The target is a bacterial protein annotated as O-acetylhomoserine sulfhydrylase / O-succinylhomoserine sulfhydrylase. Its site combines helices and loops, with nonpolar side chains set among several arginines, and the binder is a 64-residue minibinder.

Target sequence: MAMTEDDLIRDVLSRVRTIAVVGFSANPARPSHGVARYLQSRGYQVIPVNPGLAGQTWLGGKVHASLAEIGGEVDMVDVFRRSEAVAGVTDEALALSPLPFAIWTQLGVRDDVAAETARARGVRVIQNRCPAIEIPRLGIARVA

Starting binder: DDERLRYVKEAMREIMERMRRGEFEGDGRLFEEILMPEFLYAFRESRGDPNLTPEDFFRYVRRR

The predicted pose of the binder on its target:
């Protein structure tokens, strides 16, 4: 049976725990701020990534300049960057060890070539979606 | 674009249906502080009109 996109989204959001938010913003009016806080409220460990904010404390943790600087496992990379930046972020994610379970690009953000590259490495890719919308839409339970 | 507009319309309809059925895990602050800003941002970006209001979005969601 072919997995639907809804099935993939459920699988990812039910299994990931640590989410790196690439393009996190300190401005509460920006989606990357509100979505990160929402994911935290649902029990995910959210790690903000933004070179412009590196070293600051947000969401109860240090903002990292890059994915490589996190120093721990990352289950999902949530990308709040323009589509033109997705290839670079994907390369950073694919350099992690272990590989993330998933890469997720936000609404209006898509790079099908980068997605194909990640999928070839066994990384699940969800594009042009928002987990803060999908969780209530699909009734995804708070993580333990 | 048309794909993003279709997505936000259908997603809001599904969320509202869950709320109507008592199957929504959250409170009014979740809706007002997280969900509406996300939907409105996507709606405004897709239509190229930063002045669209929540009322404009709900009107769009209710259209056939």
């Amino acid at each position: 049976m072919a997995m639907t996109e809804d099935d993939l989204i459920r699988d990812v959001l039910s299994r990931v725990r640590t989410i790196a938010v690439v393009g996190f913003s300190a401005n509460p009016a920006r989606p990357s701020h509100g979505v990160a806080r929402y994911l935290q409220s649902r029990g995910y460990q959210v790690i903000p990534v933004n070179p412009g904010l590196a070293g600051q404390t947000w969401l109860g943790g240090k903002v990292h300049a890059s994915l490589a600087e996190i120093g721990g496992e990352v289950d999902m990379v949530d990308v709040f960057r323009r589509s033109e930046a997705v290839a670079g972020v994907t390369d950073e994610a694919l350099a992690l060890s272990p590989l993330p379970f998933a890469i997720w690009t936000q609404l209006g953000v898509r790079d099908d070539v980068a997605a194909e590259t990640a999928r070839a490495r066994g990384v699940r890719v969800i594009q042009n979606r928002c987990p803060a919308i999908e969780i209530p839409r699909l009734g995804i339970a708070r993580v333990a | 674009d048309d794909e993003r507009l279709r997505y936000v319309k259908e997603a809001m309809r599904e969320i509202m249906e869950r709320m109507r059925r008592g199957e929504f895990e959250g409170d009014g602050r979740l809706f007002e502080e997280i969900l509406m800003p996300e939907f409105l941002y996507a709606f405004r970006e897709s239509r190229g009109d930063p002045n669209l209001t929540p009322e404009d979005f709900f009107r769009y969601v209710r259209r056939r």

Every structure and outcome here is computed, not measured. Each variant edits the baseline, meaning the best binder so far, and its edits carry forward only if it does better.

What happens when binder Glu14 changes to Asp and Glu38 to Pro?

Result: The pair is predicted to be deleterious. In the first helix, the shorter Asp14 still touches target Arg137 but loses the salt bridge. In the second, Pro38 keeps only Val35 from a target patch that also included Pro31, Cys130 and Ile133. Proline may strain the helix too, though either edit could be responsible.

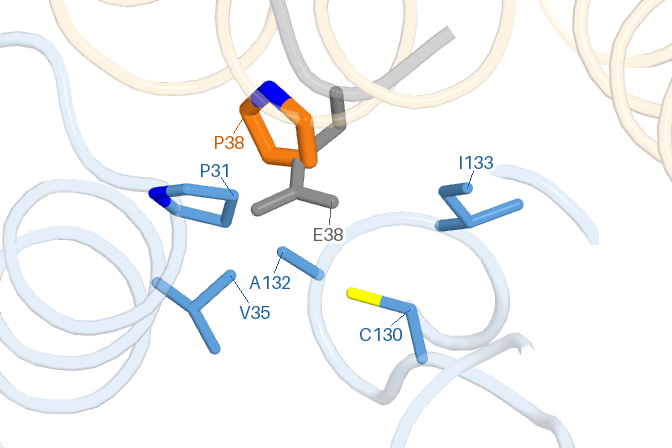
Glu38 to Pro, with the old side chain gray, the new one orange, and target residues including Pro31, Val35 and Ile133 blue. Only one of the repeated predictions is pictured each time, with dashes for its possible hydrogen bonds; the text goes by what most predictions agree on, which may be fewer bonds.

How about Ile34 to Tyr with Tyr41 to Phe, both in the second helix?

Result: These edits are predicted to be strongly beneficial, and the variant becomes the baseline. Tyr34 keeps target Gly34 and Tyr38 and adds Arg37, while Phe41 reaches target Arg30 as well as Pro31. Aromatic rings can lie against arginine side chains, which may explain the gain. Binder Glu3, Arg4 and Tyr7 also pick up contacts.

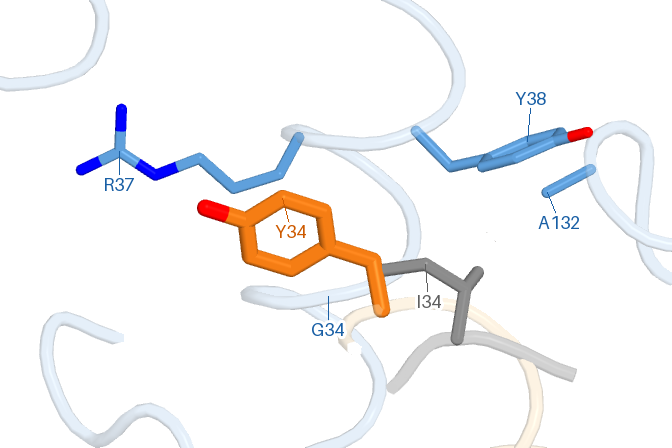
Ile34 to Tyr beside target Gly34, Arg37 and Tyr38.

What follows from Ile15 to Tyr and Phe41 to Gln?

Result: The prediction is strongly deleterious. Ile15 had rested on target Pro136 and Arg137, and Phe41 on target Arg30 and Pro31. The variant cannot be placed reliably, so crowding by tyrosine and loss of the ring at 41 remain guesses.

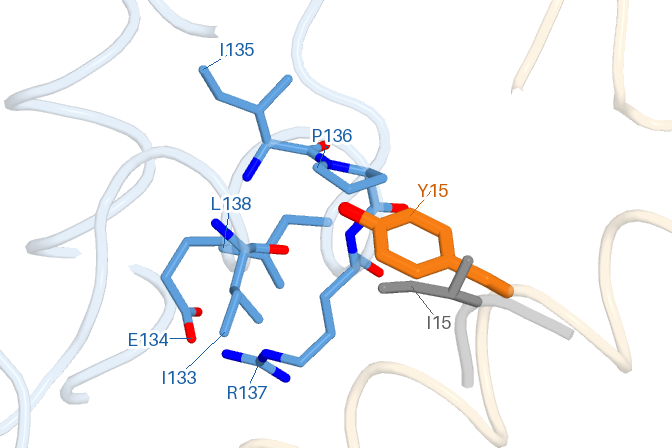
Ile15 to Tyr, overlaid on the baseline pose, near target Pro136 and Arg137.

How does the binder fare with Ala11 to Val and Glu38 to Leu?

Result: This combination is predicted to be strongly deleterious. In the baseline, Ala11 grazes target Ile133 and Arg137, while Glu38 lies against target Val35, Cys130 and Ile133. No dependable bound structure emerges to show why the greasier pair fails.

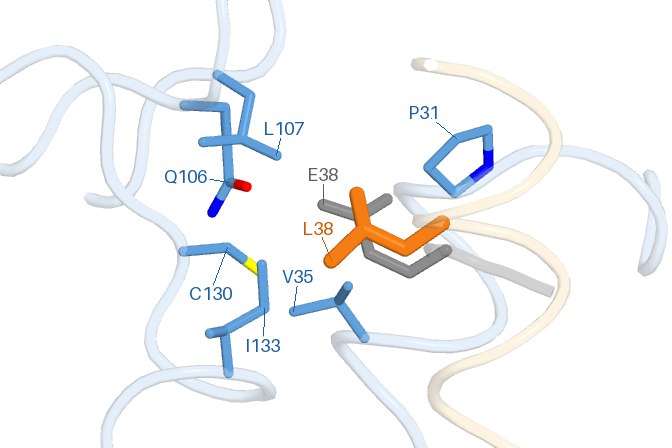
Glu38 to Leu among target Val35, Cys130 and Ile133.

What if Arg18 goes to Glu and Phe41 to Tyr?

Result: A strongly deleterious effect is predicted, and the binder's placement becomes uncertain. Arg18 had donated hydrogen bonds to the backbone of target Arg137 and Leu138, which glutamate's side chain cannot do. Since the starting binder accommodates Tyr41, the charge reversal is the likelier cause.

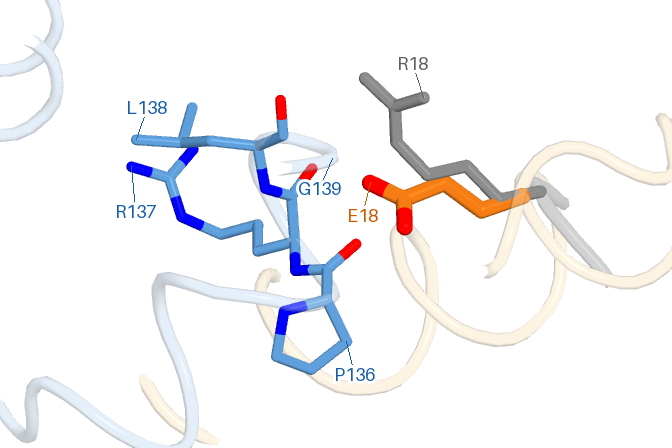
Arg18 to Glu, superimposed on the baseline pose, by target Arg137 and Leu138.

What do Tyr7 to Arg, Ile15 to Leu and Gly26 to Asp do together?

Result: They are predicted to be strongly deleterious, leaving no trustworthy pose. Tyr7 had nestled among target Leu107, Arg129, Ile133 and Glu134, hydrogen bonding to Glu134 and the Cys130 backbone. Arginine may fit there poorly, but the edits also alter Ile15's packing surface and a loop glycine that skims target Arg42.

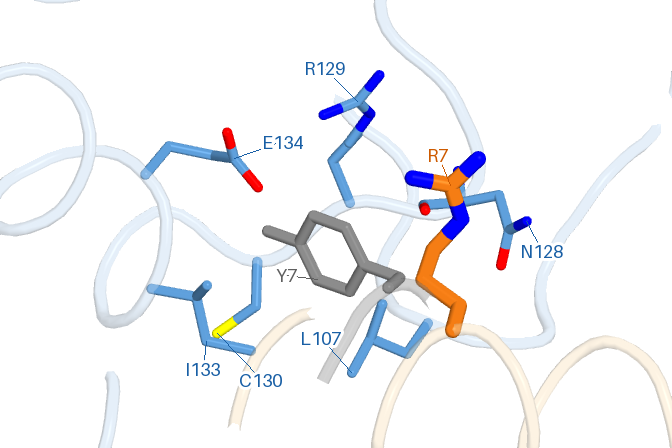
Tyr7 to Arg near target Leu107, Arg129 and Glu134.

And Arg4 to Tyr, Leu30 to Phe and Tyr34 to Asp?

Result: The trio is predicted to be strongly deleterious. Arg4 had touched target Leu107, Leu30 target Tyr38, and Tyr34 target Gly34, Arg37 and Tyr38. Trading that broad ring for a small acid plausibly costs packing, but the modelled complex is too uncertain to tell.

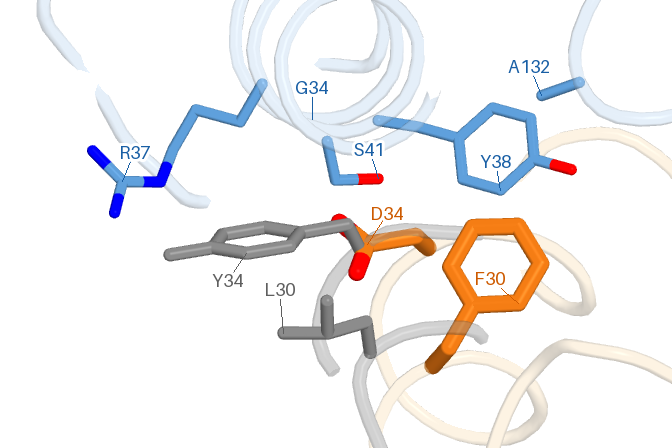
Tyr34 to Asp and Leu30 to Phe, with target Gly34, Arg37 and Tyr38.

Where do Arg18 to Asp and Phe41 to Met lead?

Result: This variant is also predicted to be strongly deleterious, with no convincing placement. Aspartate cannot supply Arg18's hydrogen bonds to the target backbone, and methionine lacks the flat face that met target Arg30 and Pro31. Either could matter.

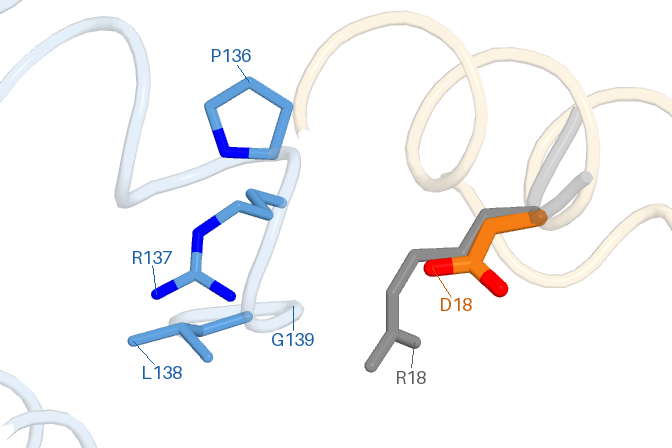
Arg18 to Asp, laid over the baseline pose, beside target Arg137 and Leu138.

What comes of Leu30 to Glu, Glu32 to Arg and Tyr34 to Phe?

Result: The set is predicted to be beneficial, and all three edits enter the baseline. Glu30 preserves the packing against target Tyr38, adds a hydrogen bond to it and forms a salt bridge with target Arg42. Phe34 holds target Arg37 and Tyr38 while exchanging Gly34 for Ser41. Position 32 makes no lasting contact either way. The new polar bonds may outweigh some packing lost by binder Phe24 and Leu35.

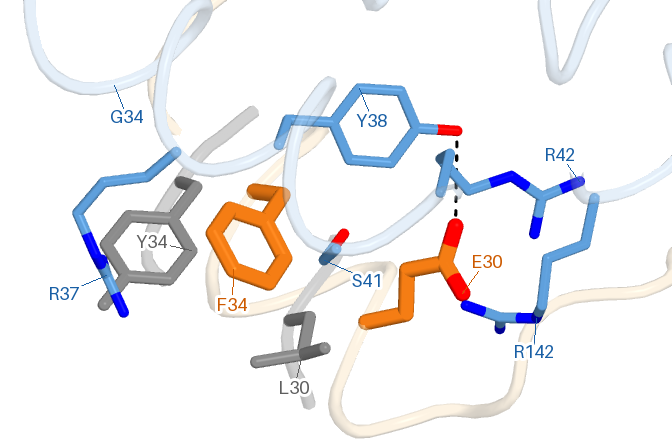
Tyr34 to Phe and Leu30 to Glu facing target Arg37, Tyr38, Ser41 and Arg42.

What about Glu30 to Leu, Phe34 to Ile and Phe41 to Tyr?

Result: Restoring these starting residues is predicted to be strongly deleterious. Leu30 gives up both polar bonds, and Ile34 retains target Tyr38 but misses Arg37 and Ser41. Tyr41 still meets target Pro31, which suggests the damage lies mainly at 30 and 34.

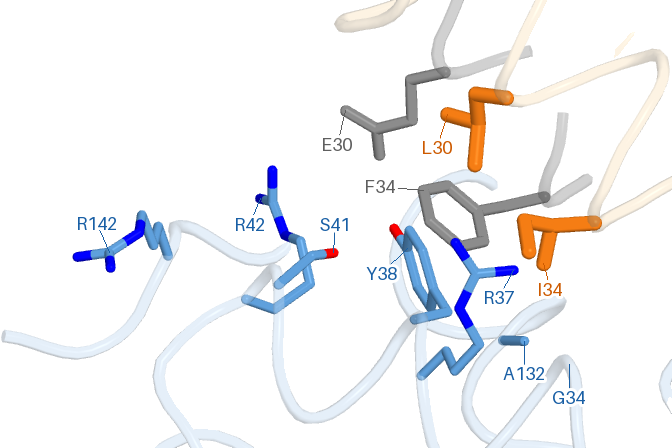
Phe34 to Ile and Glu30 to Leu alongside target Arg37, Tyr38, Ser41 and Arg42.

What does Phe34 to Ser do alone?

Result: It is predicted to be deleterious. Serine still touches target Tyr38 but no longer Arg37 or Ser41. This isolated edit supports the idea that position 34 needs a large side chain to span that face of the target helix.

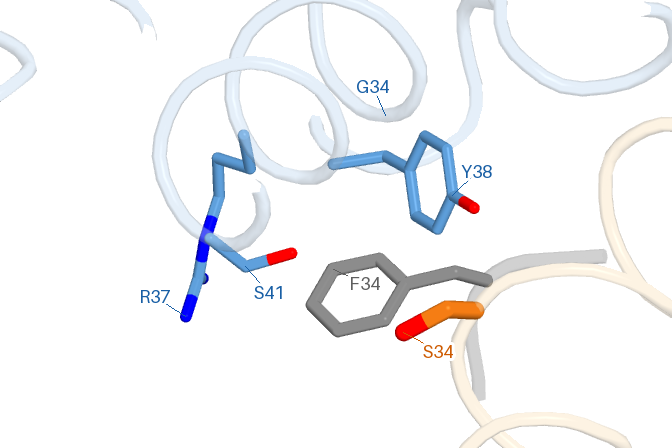
Phe34 to Ser opposite target Arg37, Tyr38 and Ser41.

How do Glu14 to Asp and Arg18 to Glu combine?

Result: Together they are predicted to be strongly deleterious. This time Asp14 keeps the salt bridge to target Arg137. Glu18 loses the backbone hydrogen bonds and the contact with target Leu138, so it looks the more costly edit, even though it removes a positive charge near target Arg10.

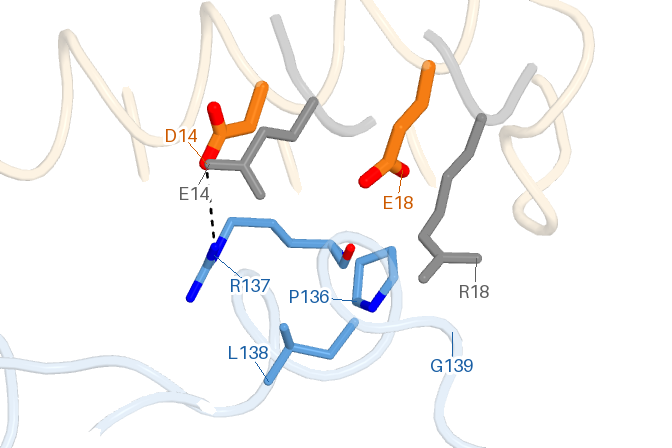
Arg18 to Glu and Glu14 to Asp around target Pro136, Arg137 and Leu138.

What is the effect of Tyr7 to Glu?

Result: This single edit is predicted to be strongly deleterious. Glutamate merely brushes target Asn128 and Arg129, giving up tyrosine's packing and hydrogen bonds, and binder Glu3 loses its salt bridge to target Arg110. The spot appears to suit a ring with a polar tip, and target Glu134 may repel an acid.

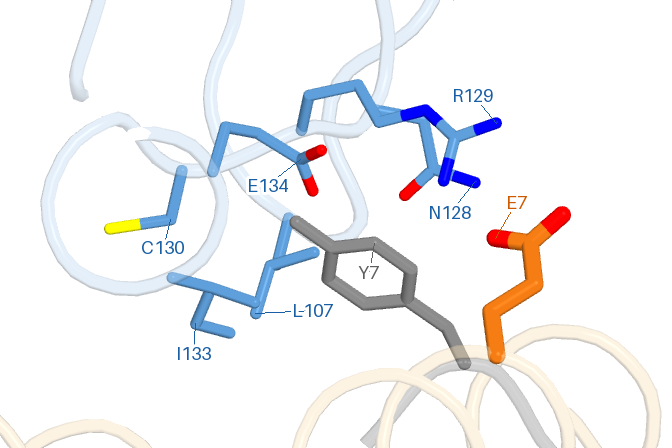
Tyr7 to Glu amid target Leu107, Asn128, Arg129 and Glu134.

What happens with Tyr7 to Gln, Phe34 to Ile and Leu35 to Ser?

Result: The prediction is strongly deleterious, and the binder sits differently. Gln7 has no stable partner, Ile34 moves to target Arg30, Gly108 and Val109, and Ser35 leaves target Tyr38 and Pro136. Shrinking several packing residues at once probably removes what held the earlier orientation.

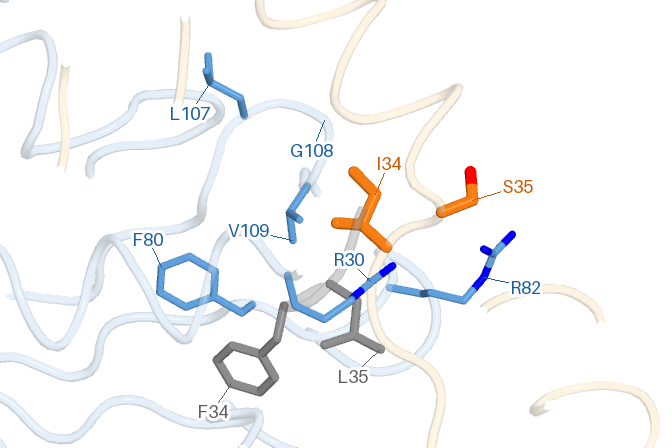
Phe34 to Ile and Leu35 to Ser, with the old binder overlaid on the new pose, near target Arg30, Arg82, Gly108 and Val109.

How does Leu35 to Val turn out?

Result: The edit is predicted to be beneficial and joins the baseline. Valine touches target Tyr38 and Pro136, just as leucine did. Binder Phe24 regains target Pro136 and binder Glu38 reaches target Ala132, while Arg18 loses both its backbone hydrogen bonds and its closeness to target Arg10. The smaller side chain may let its neighbors settle better, though the contacts give no clear explanation.

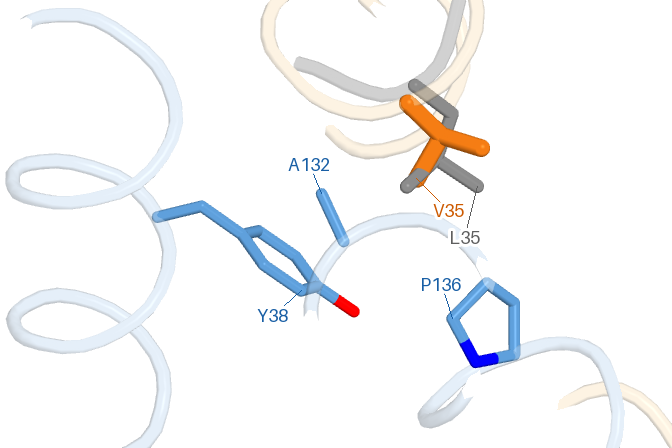
Leu35 to Val with target Tyr38, Ala132 and Pro136.

What of Glu3 to Leu, Glu14 to Ala and Phe39 to His?

Result: These edits are predicted to be deleterious. Removing the two acids erases salt bridges to target Arg110 and Arg137, whereas His39 maintains contact with target Ile133. Lost charge pairing is a reasonable explanation, although the more polar ring could contribute.

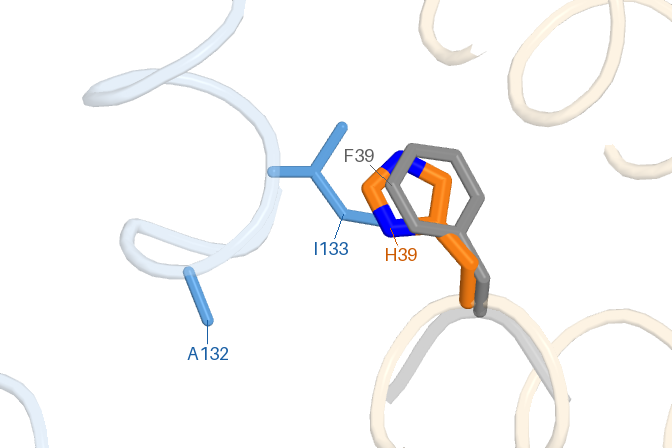
Phe39 to His next to target Ala132 and Ile133.

How does the binder respond to Ile15 to Asp and Phe39 to Trp?

Result: The pair is predicted to be strongly deleterious, and no reliable complex is obtained. Aspartate would put a charge where isoleucine covered target Pro136 and Arg137, and tryptophan might crowd target Ile133. Their effects cannot be separated.

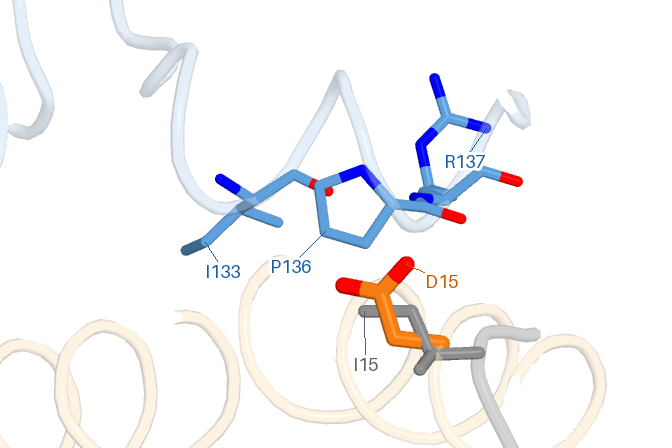
Ile15 to Asp, placed on the baseline pose, near target Ile133, Pro136 and Arg137.

The best design overall carries Leu30 to Glu, Glu32 to Arg, Ile34 to Phe, Leu35 to Val and Tyr41 to Phe. It is predicted to be far better than the start, with a confidently modelled interface.

Final binder: DDERLRYVKEAMREIMERMRRGEFEGDGREFREFVMPEFLFAFRESRGDPNLTPEDFFRYVRRR

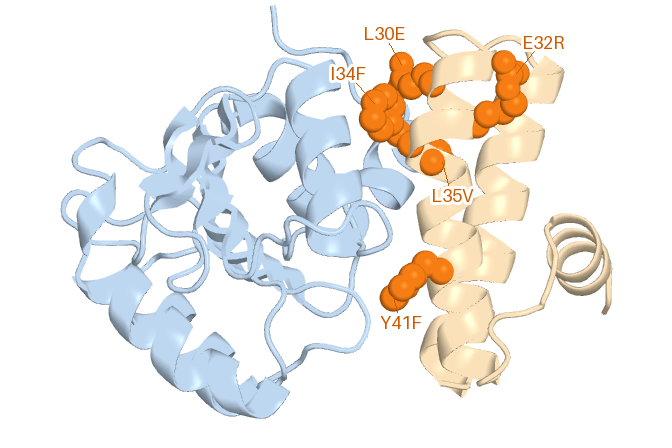
The final complex, with the target pale blue, the binder pale orange and side chains that differ from the start as orange spheres.

On the binder's first helix, the predictions favor Tyr7 packed among target Leu107, Arg129 and Ile133 and hydrogen bonded to Glu134, with nonpolar Ile15 over target Pro136. On the second, they favor an aromatic at 34 across target Arg37 and Tyr38, and a compact hydrophobic residue at 35. Binder Glu38, Phe39 and Phe41 complete the packing, though none is tested alone. Around this core, glutamates at 3, 14, 25, 30 and 33 pair with the target's arginines.

The clearest things to avoid are an acid at 7 and a small polar residue at 34. Evidence from combined edits also argues against proline or leucine at 38, replacing Ile15, stripping away the salt bridges, and an acid at 18, even though Arg18's hydrogen bonds appear dispensable. Overall, the predictions favor well-fitted rings and modest nonpolar side chains, bordered by acids within reach of the target's positive charges.